User: What surface does this minibinder cover on its target, a DUF5329 domain-containing protein from Aquabacterium olei?

Target: MSRALCTVLAALACHVSHAATPATTRSEIDGLLKALQQSGCVFQRNGSWFSATEAKAHMLRKLDYLEDKRGGVPSAEAFIEQAATRSSMTGQAYQVRCGTAPAEPSAQWMTRTLKQVRHPGS

Starting binder: QEFSEEEKEEQRYTMKEFFKDLLEKPGIKPPGLDPKKVDFENMSDEEHKKYLKIYLKYAKNYPSYAD

Predicted complex (target, then binder):
Amino acid sequence: MSRALCTVLAALACHVSHAATPATTRSEIDGLLKALQQSGCVFQRNGSWFSATEAKAHMLRKLDYLEDKRGGVPSAEAFIEQAATRSSMTGQAYQVRCGTAPAEPSAQWMTRTLKQVRHPGS
Amino acid sequence: QEFSEEEKEEQRYTMKEFFKDLLEKPGIKPPGLDPKKVDFENMSDEEHKKYLKIYLKYAKNYPSYAD
């Protein structure tokens, strides 16, 4: 009786609670996307260049997918790998270009930016 | 290109969201597509490839979808 009741409650709660992105991870992702939006860089997907504002919107859609279907993300590094590295539609790596600098893989830019998010003079 | 099952699941999710939103808003409309009649979660491989090709052609006009 009590085991069956706990199992039912645990099943319902486990479906929801197992799917959560940690609050600290979400804070770091929000910091990444803020830094991205303020960067003045342009972002390439599948051969087309998009503004930083458009790239933020795209990465929020990818986060929504991960939270809806993949149980969230356990870290900001996992978010970069799963949402900011390559197109799921073509397999092509995302690129970023800032000012006159050469384009670089978005994963590299995001990883460097994450270090700055973590070390803002806390 | 050969995609993992996890990549194909993301493709189906993304296509479902894109084609649903495209039909609800005026703009570029792919010919011969009625998303209400498509079960994006249970498409045949041939349907999947067809809709992926249509997606790649049109999604670049919708920057939040241009994955």
């Amino acid at each position: 009786m009590s085991r069956a009741l706990c199992t039912v409650l645990a099943a319902l709660a486990c479906h929801v609670s197992h799917a959560a992105t940690p609050a600290t991870t979400r804070s770091e992702i929000d910091g990444l996307l803020k830094a991205l939006q303020q960067s003045g860089c342009v972002f390439q997907r599948n051969g087309s260049w998009f503004s930083a504002t458009e790239a933020k919107a795209h990465m929020l859609r990818k986060l929504d997918y991960l939270e809806d279907k993949r149980g969230g993300v356990p870290s900001a590094e996992a978010f970069i790998e799963q949402a900011a590295t390559r197109s799921s539609m073509t397999g092509q790596a995302y690129q970023v270009r800032c000012g006159t600098a050469p384009a670089e893989p978005s994963a590299q830019w995001m990883t460097r930016t994450l270090k700055q998010v973590r070390h803002p003079g806390s | 290109q050969e995609f993992s099952e996890e990549e194909k699941e993301e493709q189906r999710y993304t296509m479902k969201e894109f084609f649903k939103d495209l039909l609800e808003k005026p703009g570029i409309k792919p010919p011969g597509l009625d998303p209400k009649k498509v079960d994006f979660e249970n498409m045949s491989d041939e349907e999947h490839k067809k809709y992926l090709k249509i997606y790649l052609k049109y999604a670049k006009n919708y920057p939040s979808y241009a994955d």

Model: It covers a largely basic helical face including target Arg61, Lys62 and Tyr65, a loop bearing Ser88, Met89 and Thr90, and a strand patch around Arg45 and Phe50. The binder uses mainly two helices and its C-terminal tail. All structures and outcomes here come from comparing computer models of the complex, with nothing measured. Each variant builds on the incumbent, the best design so far.

User: What does T14I/S64E do?

Model: Binder Thr14 rests against target Met89, while binder Ser64 touches target Ala57 and hydrogen-bonds through its backbone to Arg61. The variant is predicted to bind more tightly and becomes the incumbent. Ile14 stays on Met89, and Glu64 keeps only the backbone bond. Isoleucine plausibly suits the greasy methionine, and glutamate the basic surroundings, but neither mutation can take sole credit.

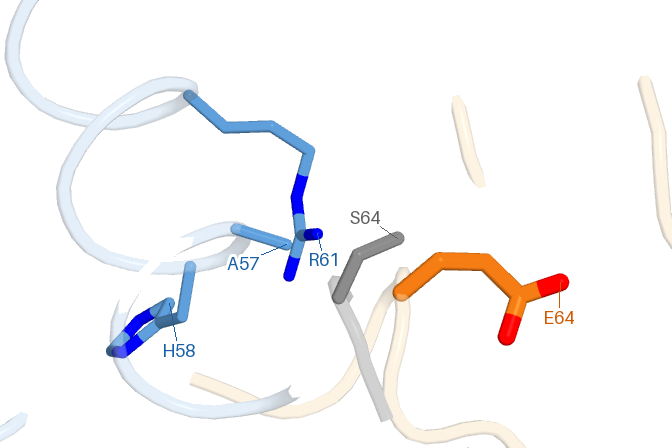
S64E beside target Ala57, His58 and Arg61, with the old side chain gray, the new one orange and target residues blue. Dashes in these pictures mark polar contacts in a single prediction; the text goes by what most predictions agree on, which may be fewer bonds.

User: And Q11E?

Model: Gln11, in the binder's first helix, hydrogen-bonds to the backbone of target Ser88 and touches Met89. This variant is predicted to bind far more weakly. Glu11 retains the packing but loses the bond, probably because a carboxylate cannot donate a hydrogen as an amide does.

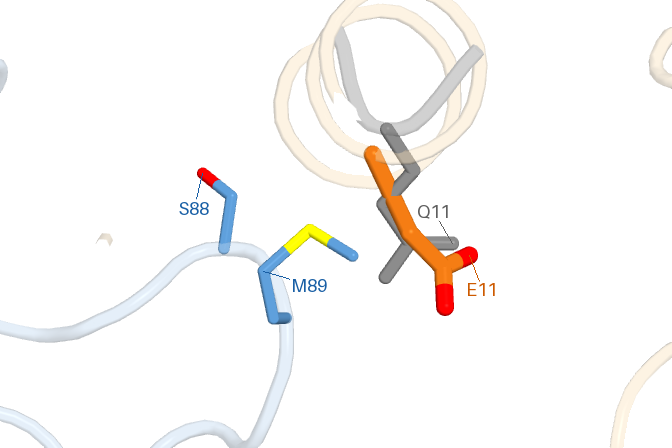
Q11E with target Ser88 and Met89.

User: How about E7Q?

Model: Binder Glu7, on the same helix, has no lasting target contact. Predicted binding is about the same, so the incumbent stays. Gln7 also finds no partner, suggesting that this charge matters little.

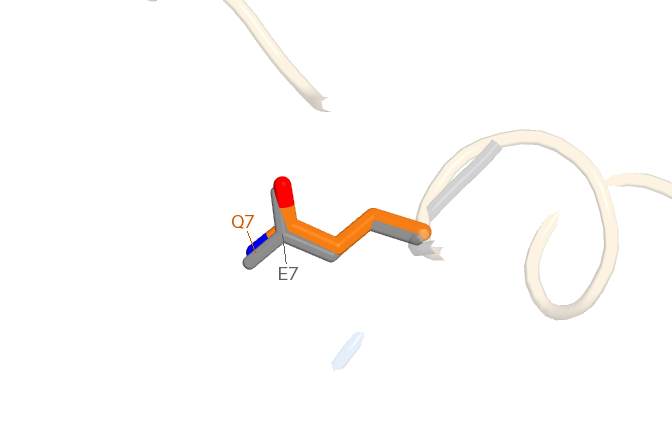
E7Q, with no target residue near enough to draw.

User: What happens with F3I/D67I?

Model: Binder Phe3 lies against target Thr90. The binder's terminal Asp67 forms a salt bridge with target Lys62, and its hydrogen-bond partners include His58, Ser88 and Tyr94. The pair is predicted to bind far more weakly. Ile3 loses Thr90, while Ile67 keeps backbone bonds to target Asn46 and Ser87 but merely leans on His58 and Lys62. Losing the polar network is a likely cause, though F3I may contribute.

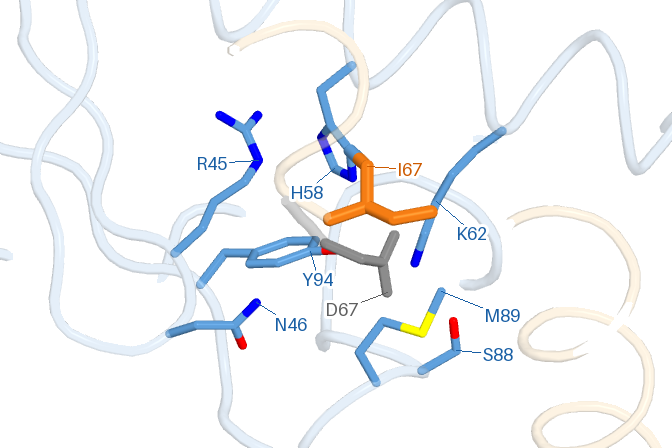
D67I among target Arg45, Asn46, His58, Lys62, Ser88, Met89 and Tyr94.

User: What about I14Q/E64K?

Model: Binder Ile14 touches target Met89, and the backbone of binder Glu64 bonds to target Arg61. With both replaced, the design is predicted to bind more weakly. Those contacts survive, Gln14 adds a hydrogen bond to Arg61, and Lys64 lies against it. Reduced hydrophobicity or neighboring positive charges could outweigh the additions.

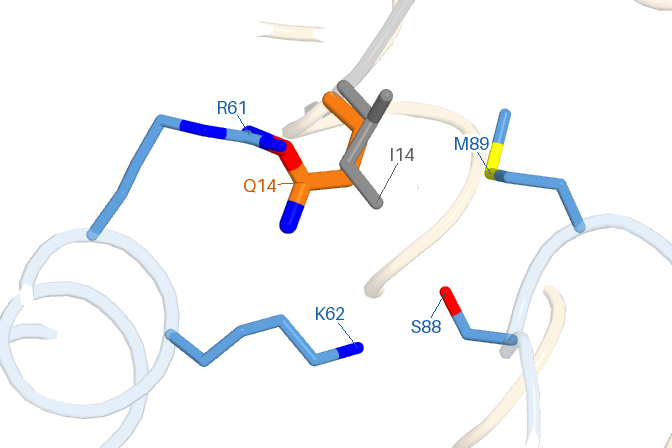
I14Q with target Arg61, Lys62, Ser88 and Met89.

User: And Q1M/E9L?

Model: Binder Gln1 hydrogen-bonds to the backbone of target Thr90, and binder Glu9 pairs with target Arg70. Predicted binding hardly changes, and neither mutation is kept. Met1 only grazes target Thr90 and Gly91, as Leu9 does target Tyr65, so both original interactions seem dispensable.

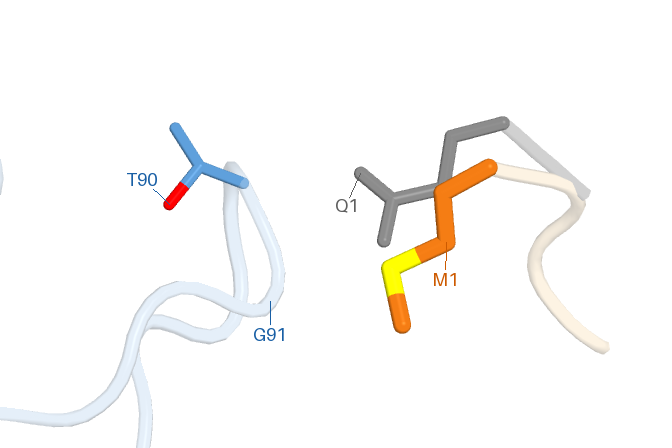
Q1M near target Thr90 and Gly91.

User: How does A66I fare?

Model: Ala66, in the binder's tail, touches target Phe50 and bonds through its backbone to Arg45. The variant is predicted to bind about as tightly as the incumbent, which stays. Ile66 adds packing against Arg45, but binder Pro63 loses its hold on Arg45 and Phe50, perhaps cancelling the gain.

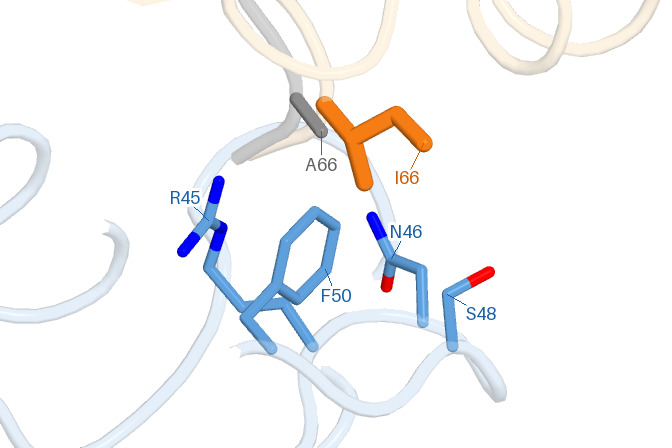
A66I with target Arg45, Asn46, Ser48 and Phe50.

User: What about Y65W next door?

Model: The binder's own Tyr65 just brushes target Arg61. The prediction is essentially unchanged, so tyrosine remains. Trp65 settles against Arg61, as aromatic rings often do with arginine, but the fuller contact brings no evident benefit.

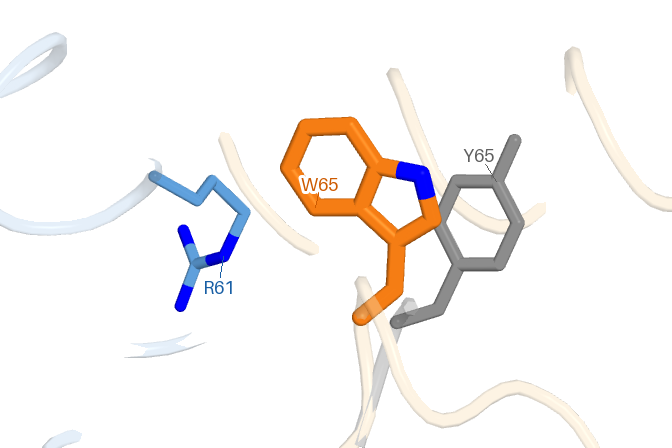
Binder Y65W beside target Arg61.

User: What does Q11Y/I14F give?

Model: Binder Gln11 and Ile14 both touch target Met89, with Gln11 also bonding to the Ser88 backbone. This design is predicted to bind far more weakly. Tyr11 keeps Met89 but lacks that bond, and Phe14 leaves Met89 for target Arg61, Lys62 and Tyr65. The missing bond echoes Q11E, although the bulky rings may also fit poorly.

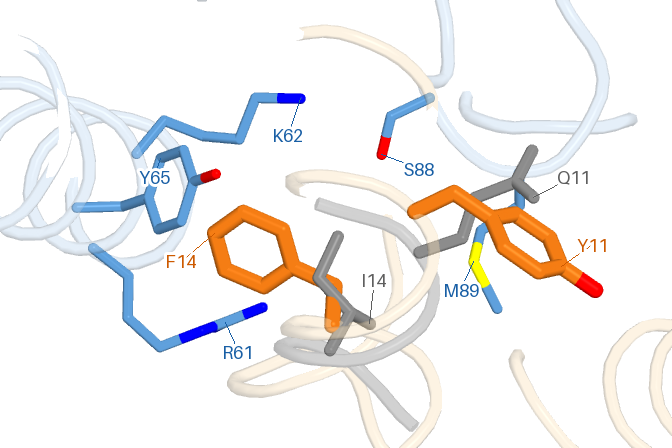
Q11Y/I14F with target Arg61, Lys62, Tyr65, Ser88 and Met89.

User: And E10D/Q11V?

Model: Binder Glu10 forms a salt bridge with target Lys62, touches Tyr65 and, like binder Gln11, hydrogen-bonds to target Ser88. Here the binder is predicted to bind far more weakly. Asp10 bonds to target Tyr65 and Arg70 instead, while Val11 keeps only the Met89 packing. Aspartate seems too short for the original partners, and valine's side chain cannot hydrogen-bond, so either could be responsible.

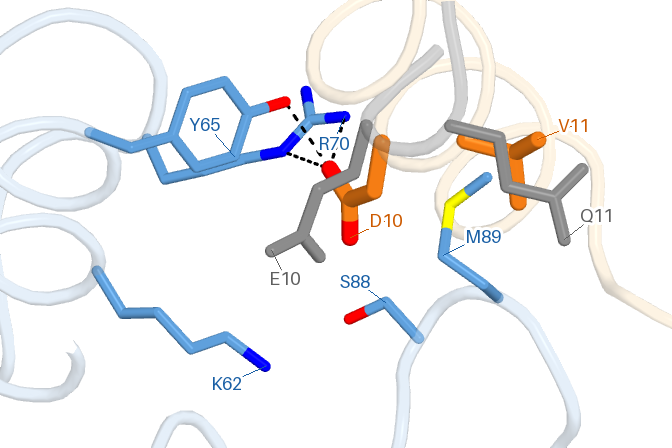
E10D/Q11V with target Lys62, Tyr65, Arg70, Ser88 and Met89.

User: What is the effect of Y55P?

Model: Tyr55, in the binder's second helix, sits against target Met89. The proline variant is predicted to bind far more weakly. Pro55 still reaches Met89, but binder Glu6 and Glu9 lose contacts with target Arg70. Proline lacks a backbone amide hydrogen and may distort the helix, shifting the wider interface.

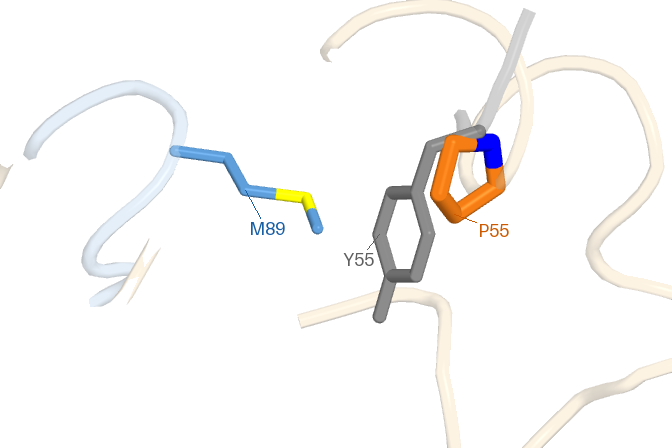
Y55P near target Met89, with the old binder overlaid on the new pose.

User: And L52F?

Model: Binder Leu52, one turn away, also touches target Met89. With phenylalanine there, the design is predicted to bind far more weakly. Phe52 keeps that contact, but binder Leu56 loses target Thr90, and binder Asp67 its backbone bond to target Asn46. The larger ring may crowd a closely fitted pocket.

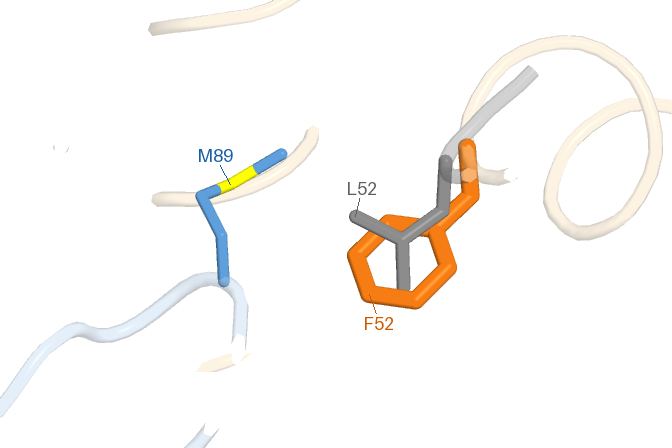
L52F beside target Met89.

User: How about E9T/A66R?

Model: Binder Glu9 pairs with target Arg70, while binder Ala66 contacts target Arg45 and Phe50. This combination is predicted to bind more weakly. Thr9 only skims target Tyr65, and Arg66 keeps the Arg45 backbone bond but trades Phe50 for a hydrogen bond to target Ser48. Since Glu9 seemed dispensable earlier, arginine is the likelier cause.

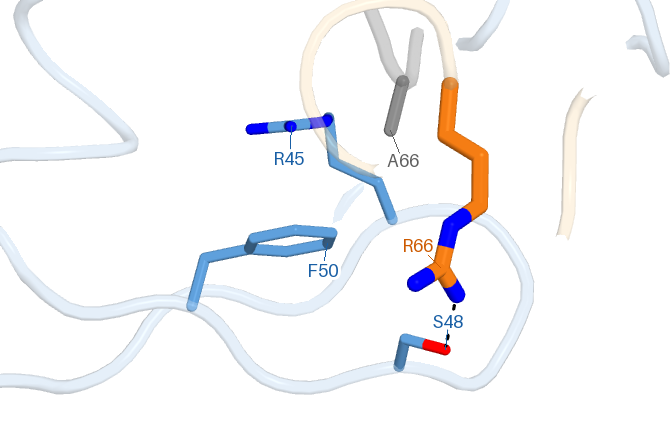
A66R with target Arg45, Ser48 and Phe50.

User: What comes of F3M/E9D?

Model: Binder Phe3 covers target Thr90, and binder Glu9 reaches target Arg70. The variant is predicted to bind more weakly. Asp9 preserves the salt bridge and adds a hydrogen bond to target Tyr65, whereas Met3 makes no stable contact. That points toward the lost aromatic packing, without isolating it.

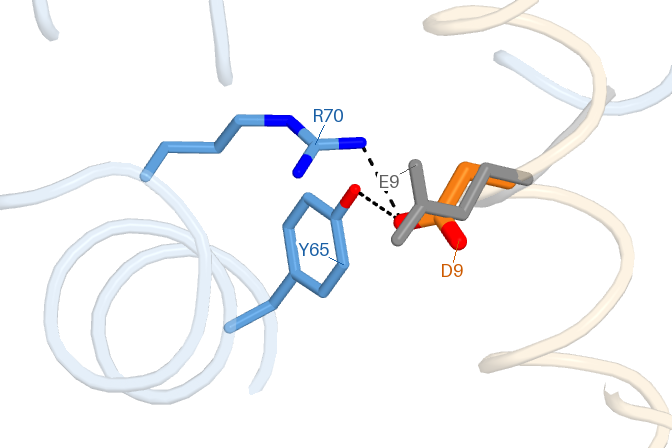
E9D with target Tyr65 and Arg70.

User: And E10M/A66L?

Model: Binder Glu10 bonds to target Lys62 and Ser88, and binder Ala66 meets target Arg45 and Phe50. The resulting design is predicted to bind more weakly. Leu66 retains alanine's contacts, while Met10 lies against target Lys62, Tyr65 and Ser88 without polar bonds. As A66I is tolerated, losing glutamate probably matters more.

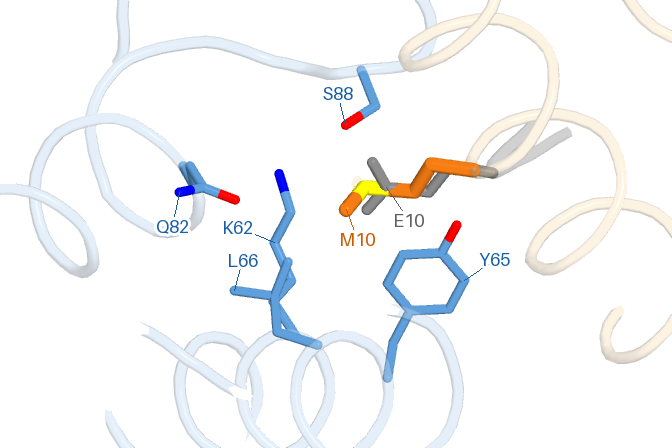
E10M among target Lys62, Tyr65, Leu66, Gln82 and Ser88.

User: What does E64Y do?

Model: Binder Glu64 holds target Arg61 through its backbone. Predicted binding stays level, so glutamate is retained. Tyr64 keeps that bond and adds packing against target Ala57 and Arg61. A backbone interaction may leave some freedom in the choice of side chain.

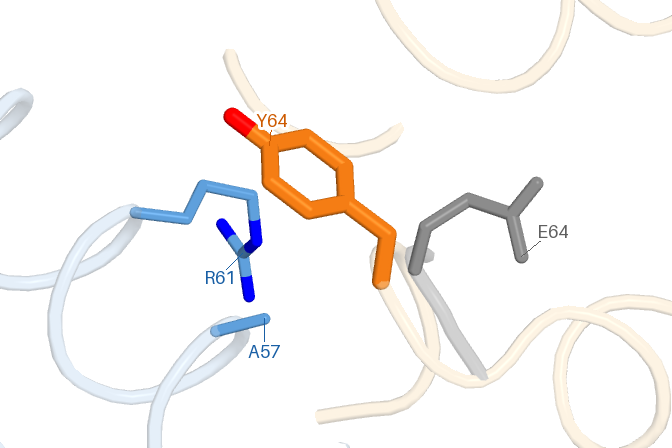
E64Y beside target Ala57 and Arg61.

User: How does E9K/E64D compare?

Model: Binder Glu9 has its salt bridge to target Arg70, and binder Glu64 its backbone bond to target Arg61. There is no appreciable change in predicted binding, and the incumbent stands. Asp64 preserves the bond, while Lys9 gives up Arg70 and just brushes target Tyr65, again suggesting that this salt bridge is optional.

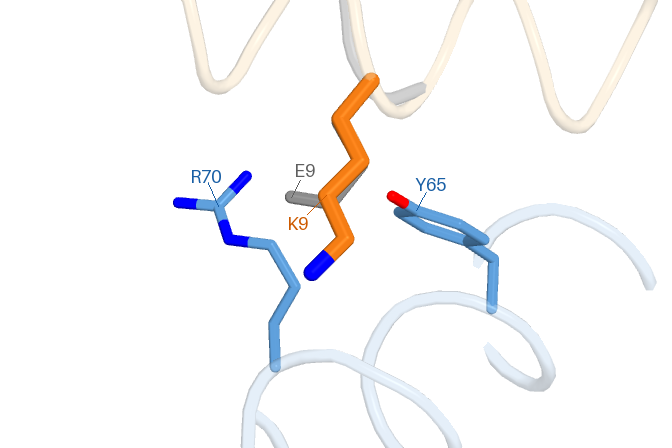
E9K with target Tyr65 and Arg70.

User: And P26Y?

Model: Pro26, in the binder's first helix, has no lasting target contact. The variant is predicted to bind more tightly and becomes the incumbent. Tyr26 has no partner on the target either, but binder Glu64 gains a salt bridge to target Arg61, and both it and binder Tyr65 now nestle against that arginine. Replacing proline might settle the helix and reposition the tail, though local contacts do not explain the gain.

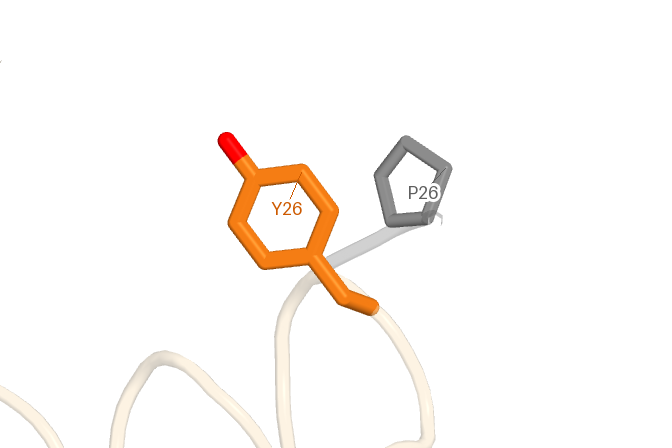
P26Y, with the old binder overlaid on the new pose and no target residue near enough to draw.

User: Which design is best overall?

Model: The one carrying T14I/P26Y/S64E, which has a confidently modelled interface and is predicted to bind far more tightly than the starting binder.

Final binder: QEFSEEEKEEQRYIMKEFFKDLLEKYGIKPPGLDPKKVDFENMSDEEHKKYLKIYLKYAKNYPEYAD

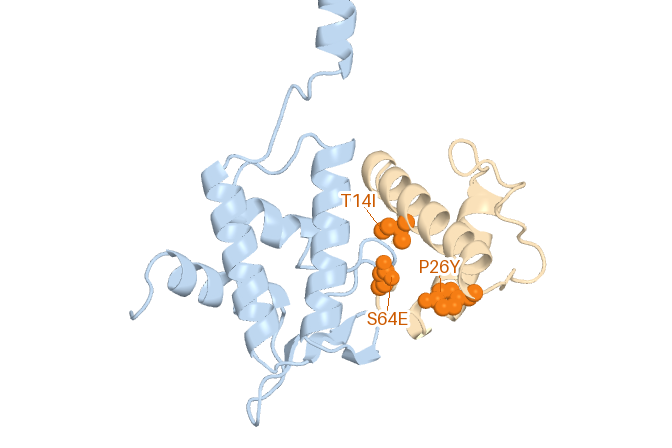
The final complex, with the target pale blue, the binder pale orange and side chains that differ from the start as orange spheres.

User: What does this target want from a binder?

Model: The predictions favor a snug hydrophobic cradle for target Met89, made from binder Ile14, Leu52 and Tyr55, with binder Phe3 on neighboring Thr90. Around it they favor precise polar partners: binder Gln11 as a donor to the target's Ser88 backbone, and the acidic binder residues Glu10 and Asp67 facing target Lys62. The evidence for binder positions 3, 10, 14 and 67 comes only from paired mutations.

Binder positions 1, 7, 9 and 65 appear more forgiving, while 64 accepts an acid or tyrosine and 66 accepts alanine or isoleucine. Away from the interface, tyrosine is favored over proline at 26. The predictions argue against stripping out the central polar bonds, placing phenylalanine at 52 or proline at 55 and, more tentatively, putting positive charge at 64 or 66 against this basic surface.